Q: What are the two sequences?

A: The target is a DUF2087 domain-containing protein from Actinomycetota: MSGTEPLEWRAVIALLANARTRTAFAEVVGGAVPSGPEGERALARLTAAGLVEEDAQGRLVVAEDRLRATLKAAAPEPTSGAERFLTRDGRIADYPSRWSDRYLLLHLLAGRLLEPEEDLSEEQLGERLDRVTDDGATLRRYLVDAGLLSRSPDGRSYRRESGPAGE

The starting design is a 74-residue minibinder: SRAAEKYRRTMSKLESFAEFLLVTALANGVDIDSDAREKRSARIIRHIAKENGLDLSEAEARRIIREVKREYFQ

Structure prediction before any mutation:
Amino acid sequence: MSGTEPLEWRAVIALLANARTRTAFAEVVGGAVPSGPEGERALARLTAAGLVEEDAQGRLVVAEDRLRATLKAAAPEPTSGAERFLTRDGRIADYPSRWSDRYLLLHLLAGRLLEPEEDLSEEQLGERLDRVTDDGATLRRYLVDAGLLSRSPDGRSYRRESGPAGE
Amino acid sequence: SRAAEKYRRTMSKLESFAEFLLVTALANGVDIDSDAREKRSARIIRHIAKENGLDLSEAEARRIIREVKREYFQ
Repeated sequence: MSGTEPLEWRAVIALLANARTRTAFAEVVGGAVPSGPEGERALARLTAAGLVEEDAQGRLVVAEDRLRATLKAAAPEPTSGAERFLTRDGRIADYPSRWSDRYLLLHLLAGRLLEPEEDLSEEQLGERLDRVTDDGATLRRYLVDAGLLSRSPDGRSYRRESGPAGE
Repeated sequence: SRAAEKYRRTMSKLESFAEFLLVTALANGVDIDSDAREKRSARIIRHIAKENGLDLSEAEARRIIREVKREYFQ
């Protein structure tokens, strides 16, 4: 995997709008290698744009991490500066009173403290939350209320909800 | 008018936030067509709307999310 930098989205759209490069892309997705003069030319365009790359074994793969990075870079930033509610040490200084600001702070912290789809006991979760606050119970409640954290049906564990809260 | 302009600004903010929620979900491999996910996103949109003086139903918030989804992800 060659990198995680965003792709040029206009180039990607142009490739998918073109029937020949779209067909070649579908072949790569299906595990085939585009062949013949047209297939090789289409593949060269796909690789030059970074949409298709070679893995460590030389196999053709879709650059999924780059596609995800492209989406992340294109996301609107509804508010910037959720960090303004943190101390320089990354601990919560104040919870914002505006719901939207609080949500973005919680979103940021969930991404920093937890892995996507990670399951944690209450004790393990408490240890993670202690990194950013002396009042882990309040933070946990806010994260659950915001839908960024869910409690298991039996009440014994917690799971980070992986969407929409990616970082 | 001022009222119409305020409404338009609020709607633009809601649409931007809906796009943020959808894009970040897709970036993390989340199924944006899940009813449970849409309901949660709608709840978030309703909170932001109320913060800006607009009281939306769940159905209205879902409609905003679906419109953004149709416009950018279909």

Q: Where do they meet?

A: The binder's first helix lies along the target's L71, A75, P76, P78, Y103, L104 and H107. Its second helix faces the target's R98, W99 and S100, and the tail around E161. All structures and effects here are computed, so real binding may differ.

Q: What does E19R/R43Y/I44Y/E51G do to the binder?

A: E19 rests on the target's P76, R43 hydrogen-bonds to its D145 backbone, and I44 contacts its W99 and Y103. E51 pairs with target R98 and hydrogen-bonds to W99 and S100. The variant is predicted to impair binding and has no reliable pose. Losing E51's polar network may contribute, but no mutation is isolated.

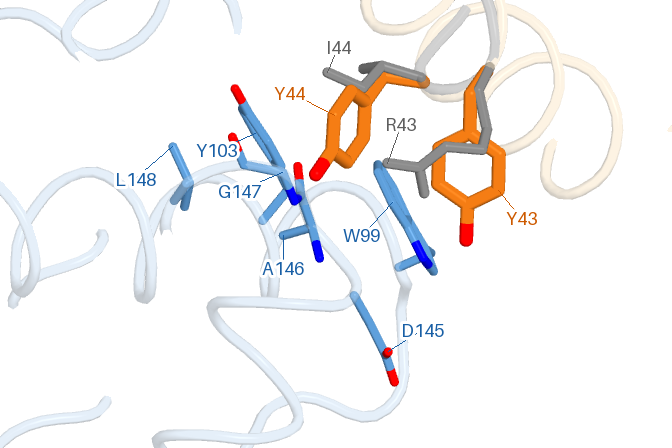
I44Y and R43Y overlaid on the starting pose near target W99, Y103 and D145, with old side chains gray, new ones orange and target residues blue. Dashes in these pictures mark polar contacts in a single prediction; the discussion ignores those that don't recur across predictions.

Q: And K39R?

A: K39, in helix 2, makes no lasting target contact. The swap is predicted to be harmless. Arginine keeps the charge and finds no steady partner either.

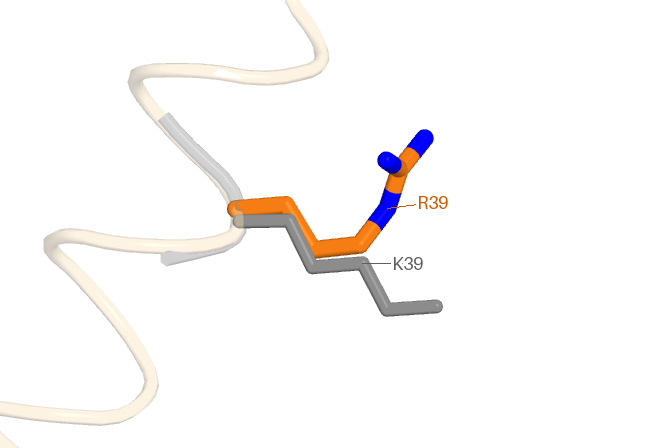
K39R, with no target residue near enough to draw.

Q: What about L26V?

A: L26, in helix 1, grazes the target's R68 and L71. Predicted binding is about the same, though the variant's pose is uncertain. The starting design remains the parent.

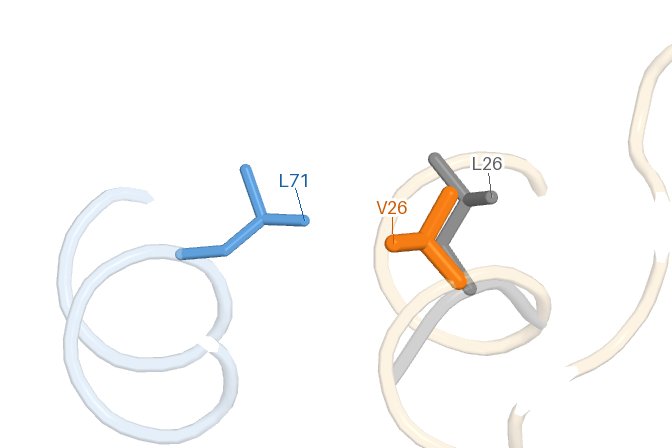
L26V beside target L71.

Q: How does F17L/E19D/A27M fare?

A: In helix 1, F17 sits against the target's P78, Y103 and L104, E19 meets its P76, and A27 brushes its R68 and L71. This is expected to be a weaker binder. Its placement is unresolved, but leucine may cover less hydrophobic surface than the ring did.

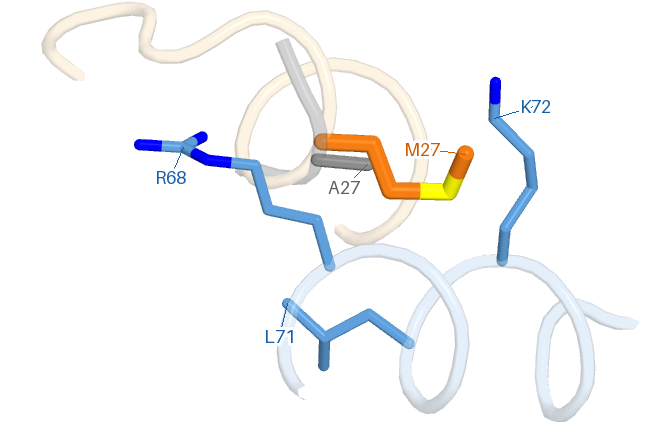
A27M overlaid on the parent's pose near target R68, L71 and K72.

Q: And I44V alone?

A: I44 leans on the target's W99 and Y103. The mutation is predicted to improve binding, giving a new parent. Valine keeps both partners, so the contacts do not explain the gain; one carbon fewer may simply fit better.

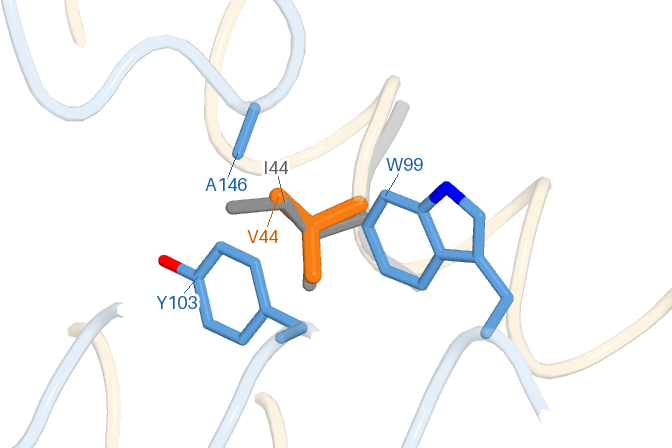
I44V with target W99, Y103 and A146.

Q: What happens with N28D?

A: N28, at the end of helix 1, touches the target's S162. This variant is predicted to bind more tightly and becomes the parent. Aspartate forms salt bridges with target K72 and R160 and contacts P116, so charge complementarity is the likely reason. Binder T24 also gains a hydrogen bond to target H107, while binder F17 leaves target Y103.

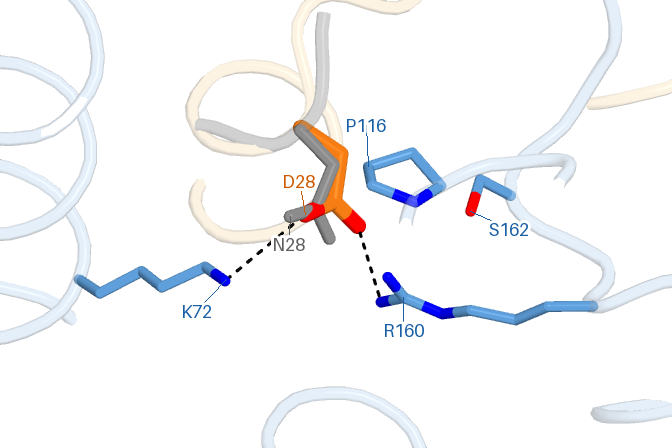
N28D among target K72, P116, R160 and S162.

Q: And D28G/A36K/R40E?

A: D28 holds those salt bridges, A36 skims the target's P164, and R40 pairs with its E161. Predicted binding is far weaker. G28 and K36 find no steady partners, and E40 only grazes target G147. Losing salt bridges at two places probably matters, as may putting an acid near target E161.

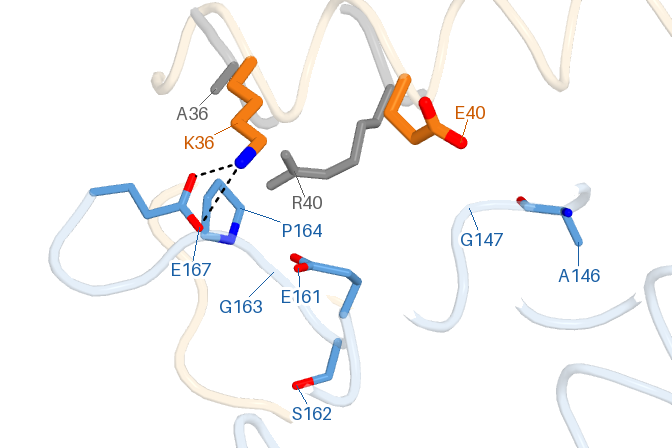
R40E and A36K near target G147, E161 and P164.

Q: What about R40K?

A: R40 reaches from helix 2 to the target's E161. The change is predicted to be harmless, and the parent stays. Lysine keeps the salt bridge, suggesting that positive charge matters more than shape here.

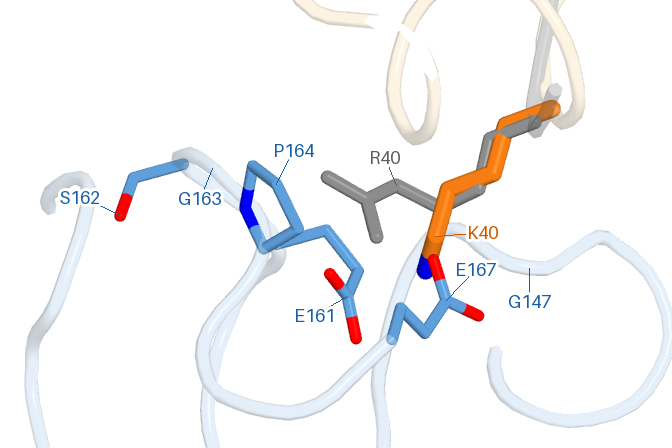
R40K near target G147 and E161.

Q: What does F20Y/T24S/V30Y/H47L do?

A: F20 lies on the target's P78, L104 and H107, and T24 hydrogen-bonds to that histidine. V30, in the loop, touches target S162, and H47 meets target W99. Together the mutations are predicted to be helpful, and all carry forward. Y20 keeps the ring's contacts and takes over hydrogen bonding to H107, which S24 hardly reaches. Y30 lies on target P116 and E117, L47 stays on W99, and helix 2 gains contacts with target P164 and A165. Any of these could contribute.

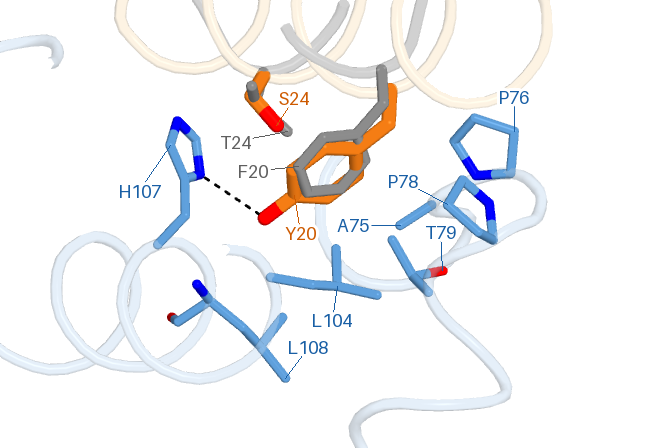
F20Y and T24S near target P78, L104 and H107.

Q: And F17L/Y20F/Y30I?

A: F17 now touches the target's P78, while Y20 and Y30 make the contacts just described. Predicted binding is much weaker, with no dependable pose. Removing two rings and the hydroxyl that bonds to target H107 plausibly costs both packing and polar contact.

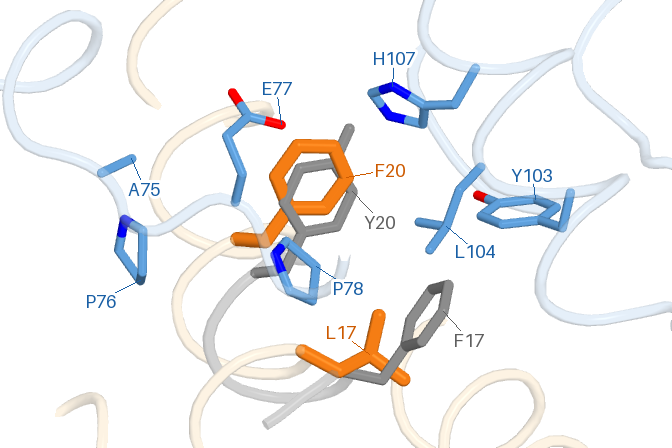
Y20F and F17L near target P78, Y103, L104 and H107.

Q: What about L21M?

A: L21, in helix 1, only brushes the target's H107. Methionine is predicted to be very harmful. It makes no steady target contact, and the binder loses contacts with target R98, P164 and A165. Such scattered losses suggest that leucine helps position the binder's helices.

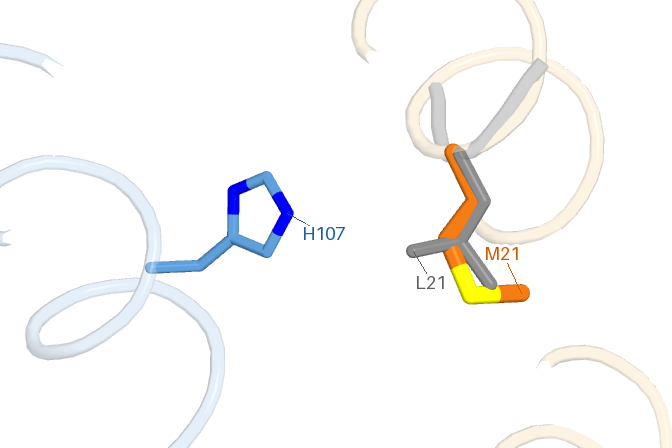
L21M beside target H107.

Q: How does E19N/A27G/V44A/E51N fare?

A: E19 touches the target's P76, A27 its L71 and K72, and V44 its W99, Y103 and P164. E51 bonds to target R98, W99 and S100. The variant is predicted to bind far more weakly, and its position is uncertain. Smaller side chains may leave gaps, glycine can destabilize a helix, and asparagine cannot form a salt bridge.

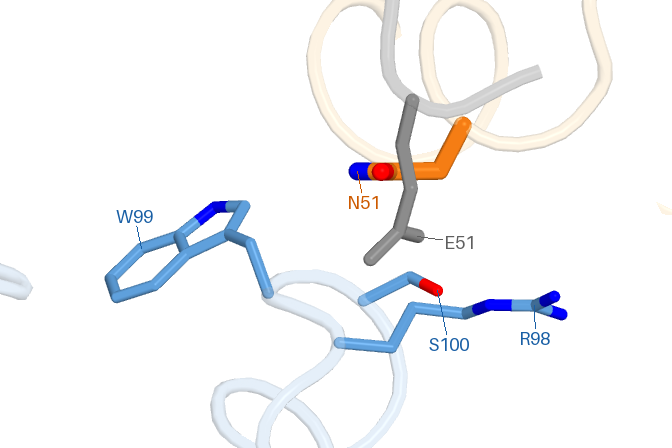
E51N with target R98, W99 and S100.

Q: And F17Y/D28W/V44Q/E51Q?

A: F17 rests on the target's P78, V44 sits by its W99 and Y103, and D28 and E51 pair with its basic residues. This is expected to be a much weaker binder, without a trustworthy pose. Removing both acids could explain it, as could polar glutamine at a hydrophobic contact.

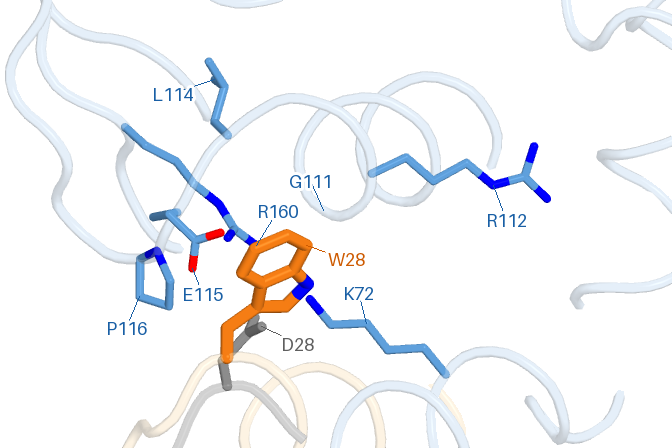
D28W overlaid on the parent's pose near target K72, P116 and R160.

Q: What does S24R do?

A: S24, in helix 1, makes marginal contact with the target's H107. Arginine is predicted to impair binding severely. No clear pose emerges, but a long, positive side chain may be crowded there and repelled by target K72.

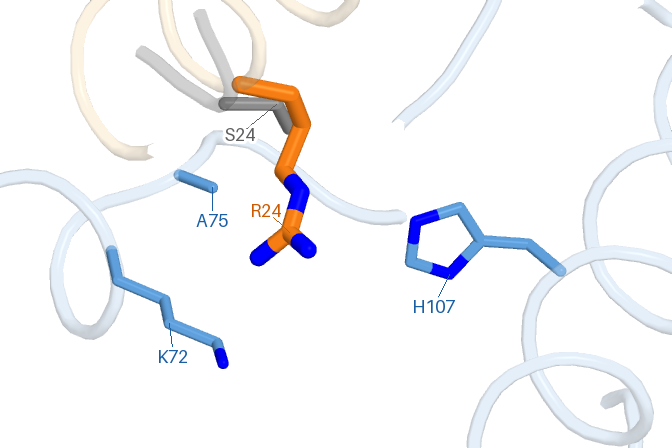
S24R near target K72, A75 and H107.

Q: And F17R/E19Y/Y20T?

A: F17 and E19 touch the target's P78 and P76, and Y20 spans its P78, L104 and H107. Predicted binding is far weaker, and the pose is unsettled. Arginine and threonine are probably poor substitutes for rings on this largely nonpolar surface.

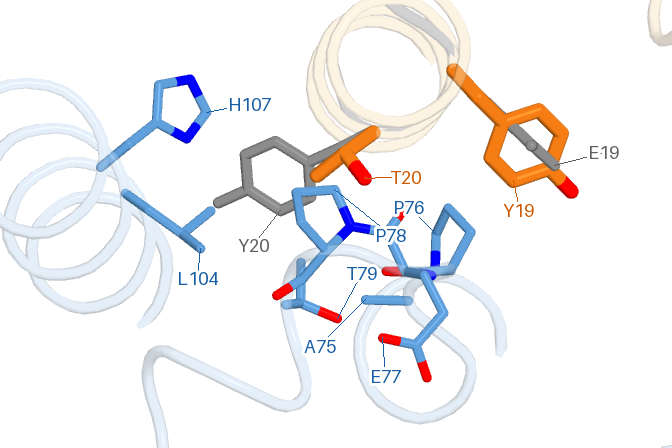
Y20T and E19Y overlaid on the parent's pose near target P76, P78, L104 and H107.

Q: What about Y20F/Y30V/K39R?

A: Y20 hydrogen-bonds to the target's H107, Y30 covers its P116 and E117, and K39 now touches its G166. The combination is predicted to be very harmful. F20 keeps its packing but loses the hydrogen bond, and V30 shifts to target S162 and G163, although R39 gains a salt bridge with target E167. Since K39R appeared harmless in the starting design, one or both tyrosines likely matter.

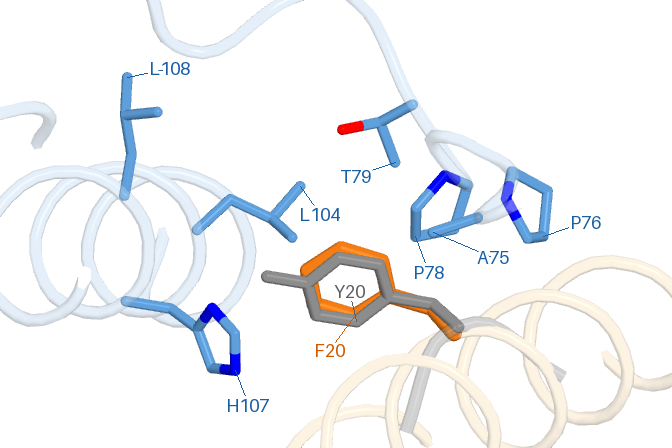
Y20F near target P78, L104 and H107.

Q: And I48M?

A: I48, in helix 2, contacts the target's W99 and S100. The variant is predicted to bind more weakly. Methionine only skims them, and binder V44 loses contact with W99. The stiffer, branched isoleucine probably seats this helix better.

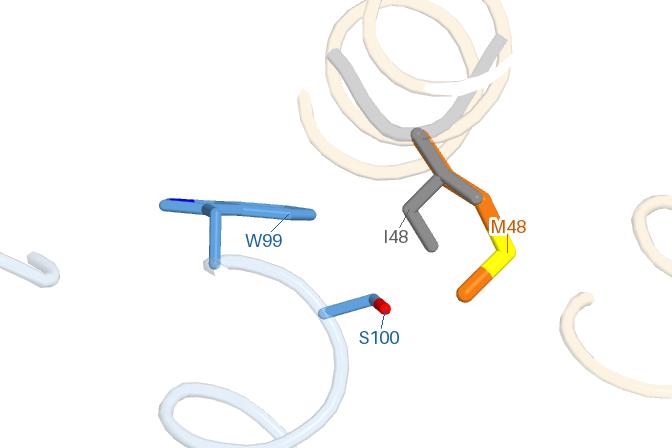
I48M beside target W99 and S100.

Q: What happens with S16E/F17W/V23T?

A: In helix 1, S16 and F17 touch the target's P78, and V23 its P76. This is expected to be a stronger binder, so all three carry forward. E16 stays on P78, W17 spans target P78, S100, Y103 and L104, and T23 meets target L71 and A75. The larger ring is a plausible cause, though it is not tested alone.

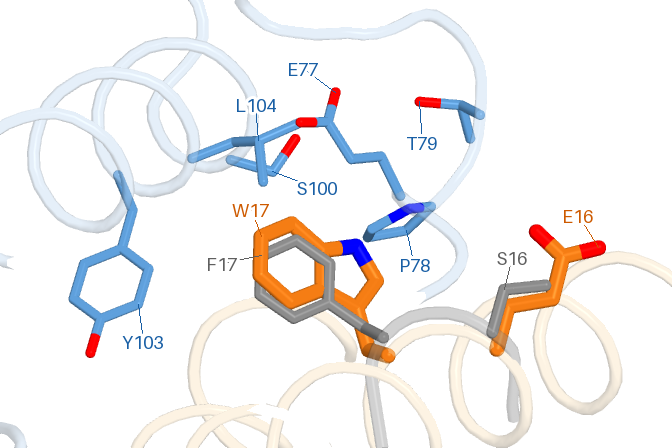
F17W and S16E near target P78, S100, Y103 and L104.

Q: Which design comes out best?

A: That last variant, which is predicted to bind far more tightly than the start, with a confidently modelled interface. It carries S16E/F17W/F20Y/V23T/T24S/N28D/V30Y/I44V/H47L: SRAAEKYRRTMSKLEEWAEYLLTSALADGYDIDSDAREKRSARVIRLIAKENGLDLSEAEARRIIREVKREYFQ

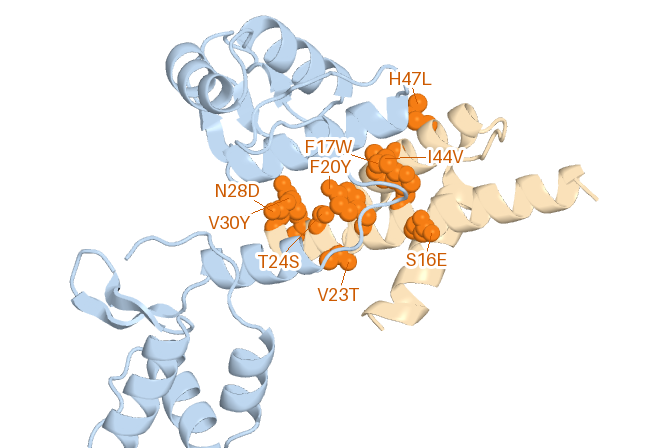
The final complex, with the target pale blue, the binder pale orange and side chains that differ from the start as orange spheres.

Q: What does this target want from a binder?

A: The predictions favor aromatic rings: W17 and Y20 over the target's P78, L104 and H107 region, and Y30 against its P116. They also favor matched charges, with D28 facing target K72 and R160, E51 facing target R98, and a basic residue at binder position 40 facing target E161. Compact hydrophobic side chains, V44, L47 and I48, suit the surface around target W99 and Y103.

The predictions argue against methionine at binder positions 21 and 48 and arginine at 24. Removing the rings or the paired charges also looks unfavorable, though that evidence comes from combined mutations.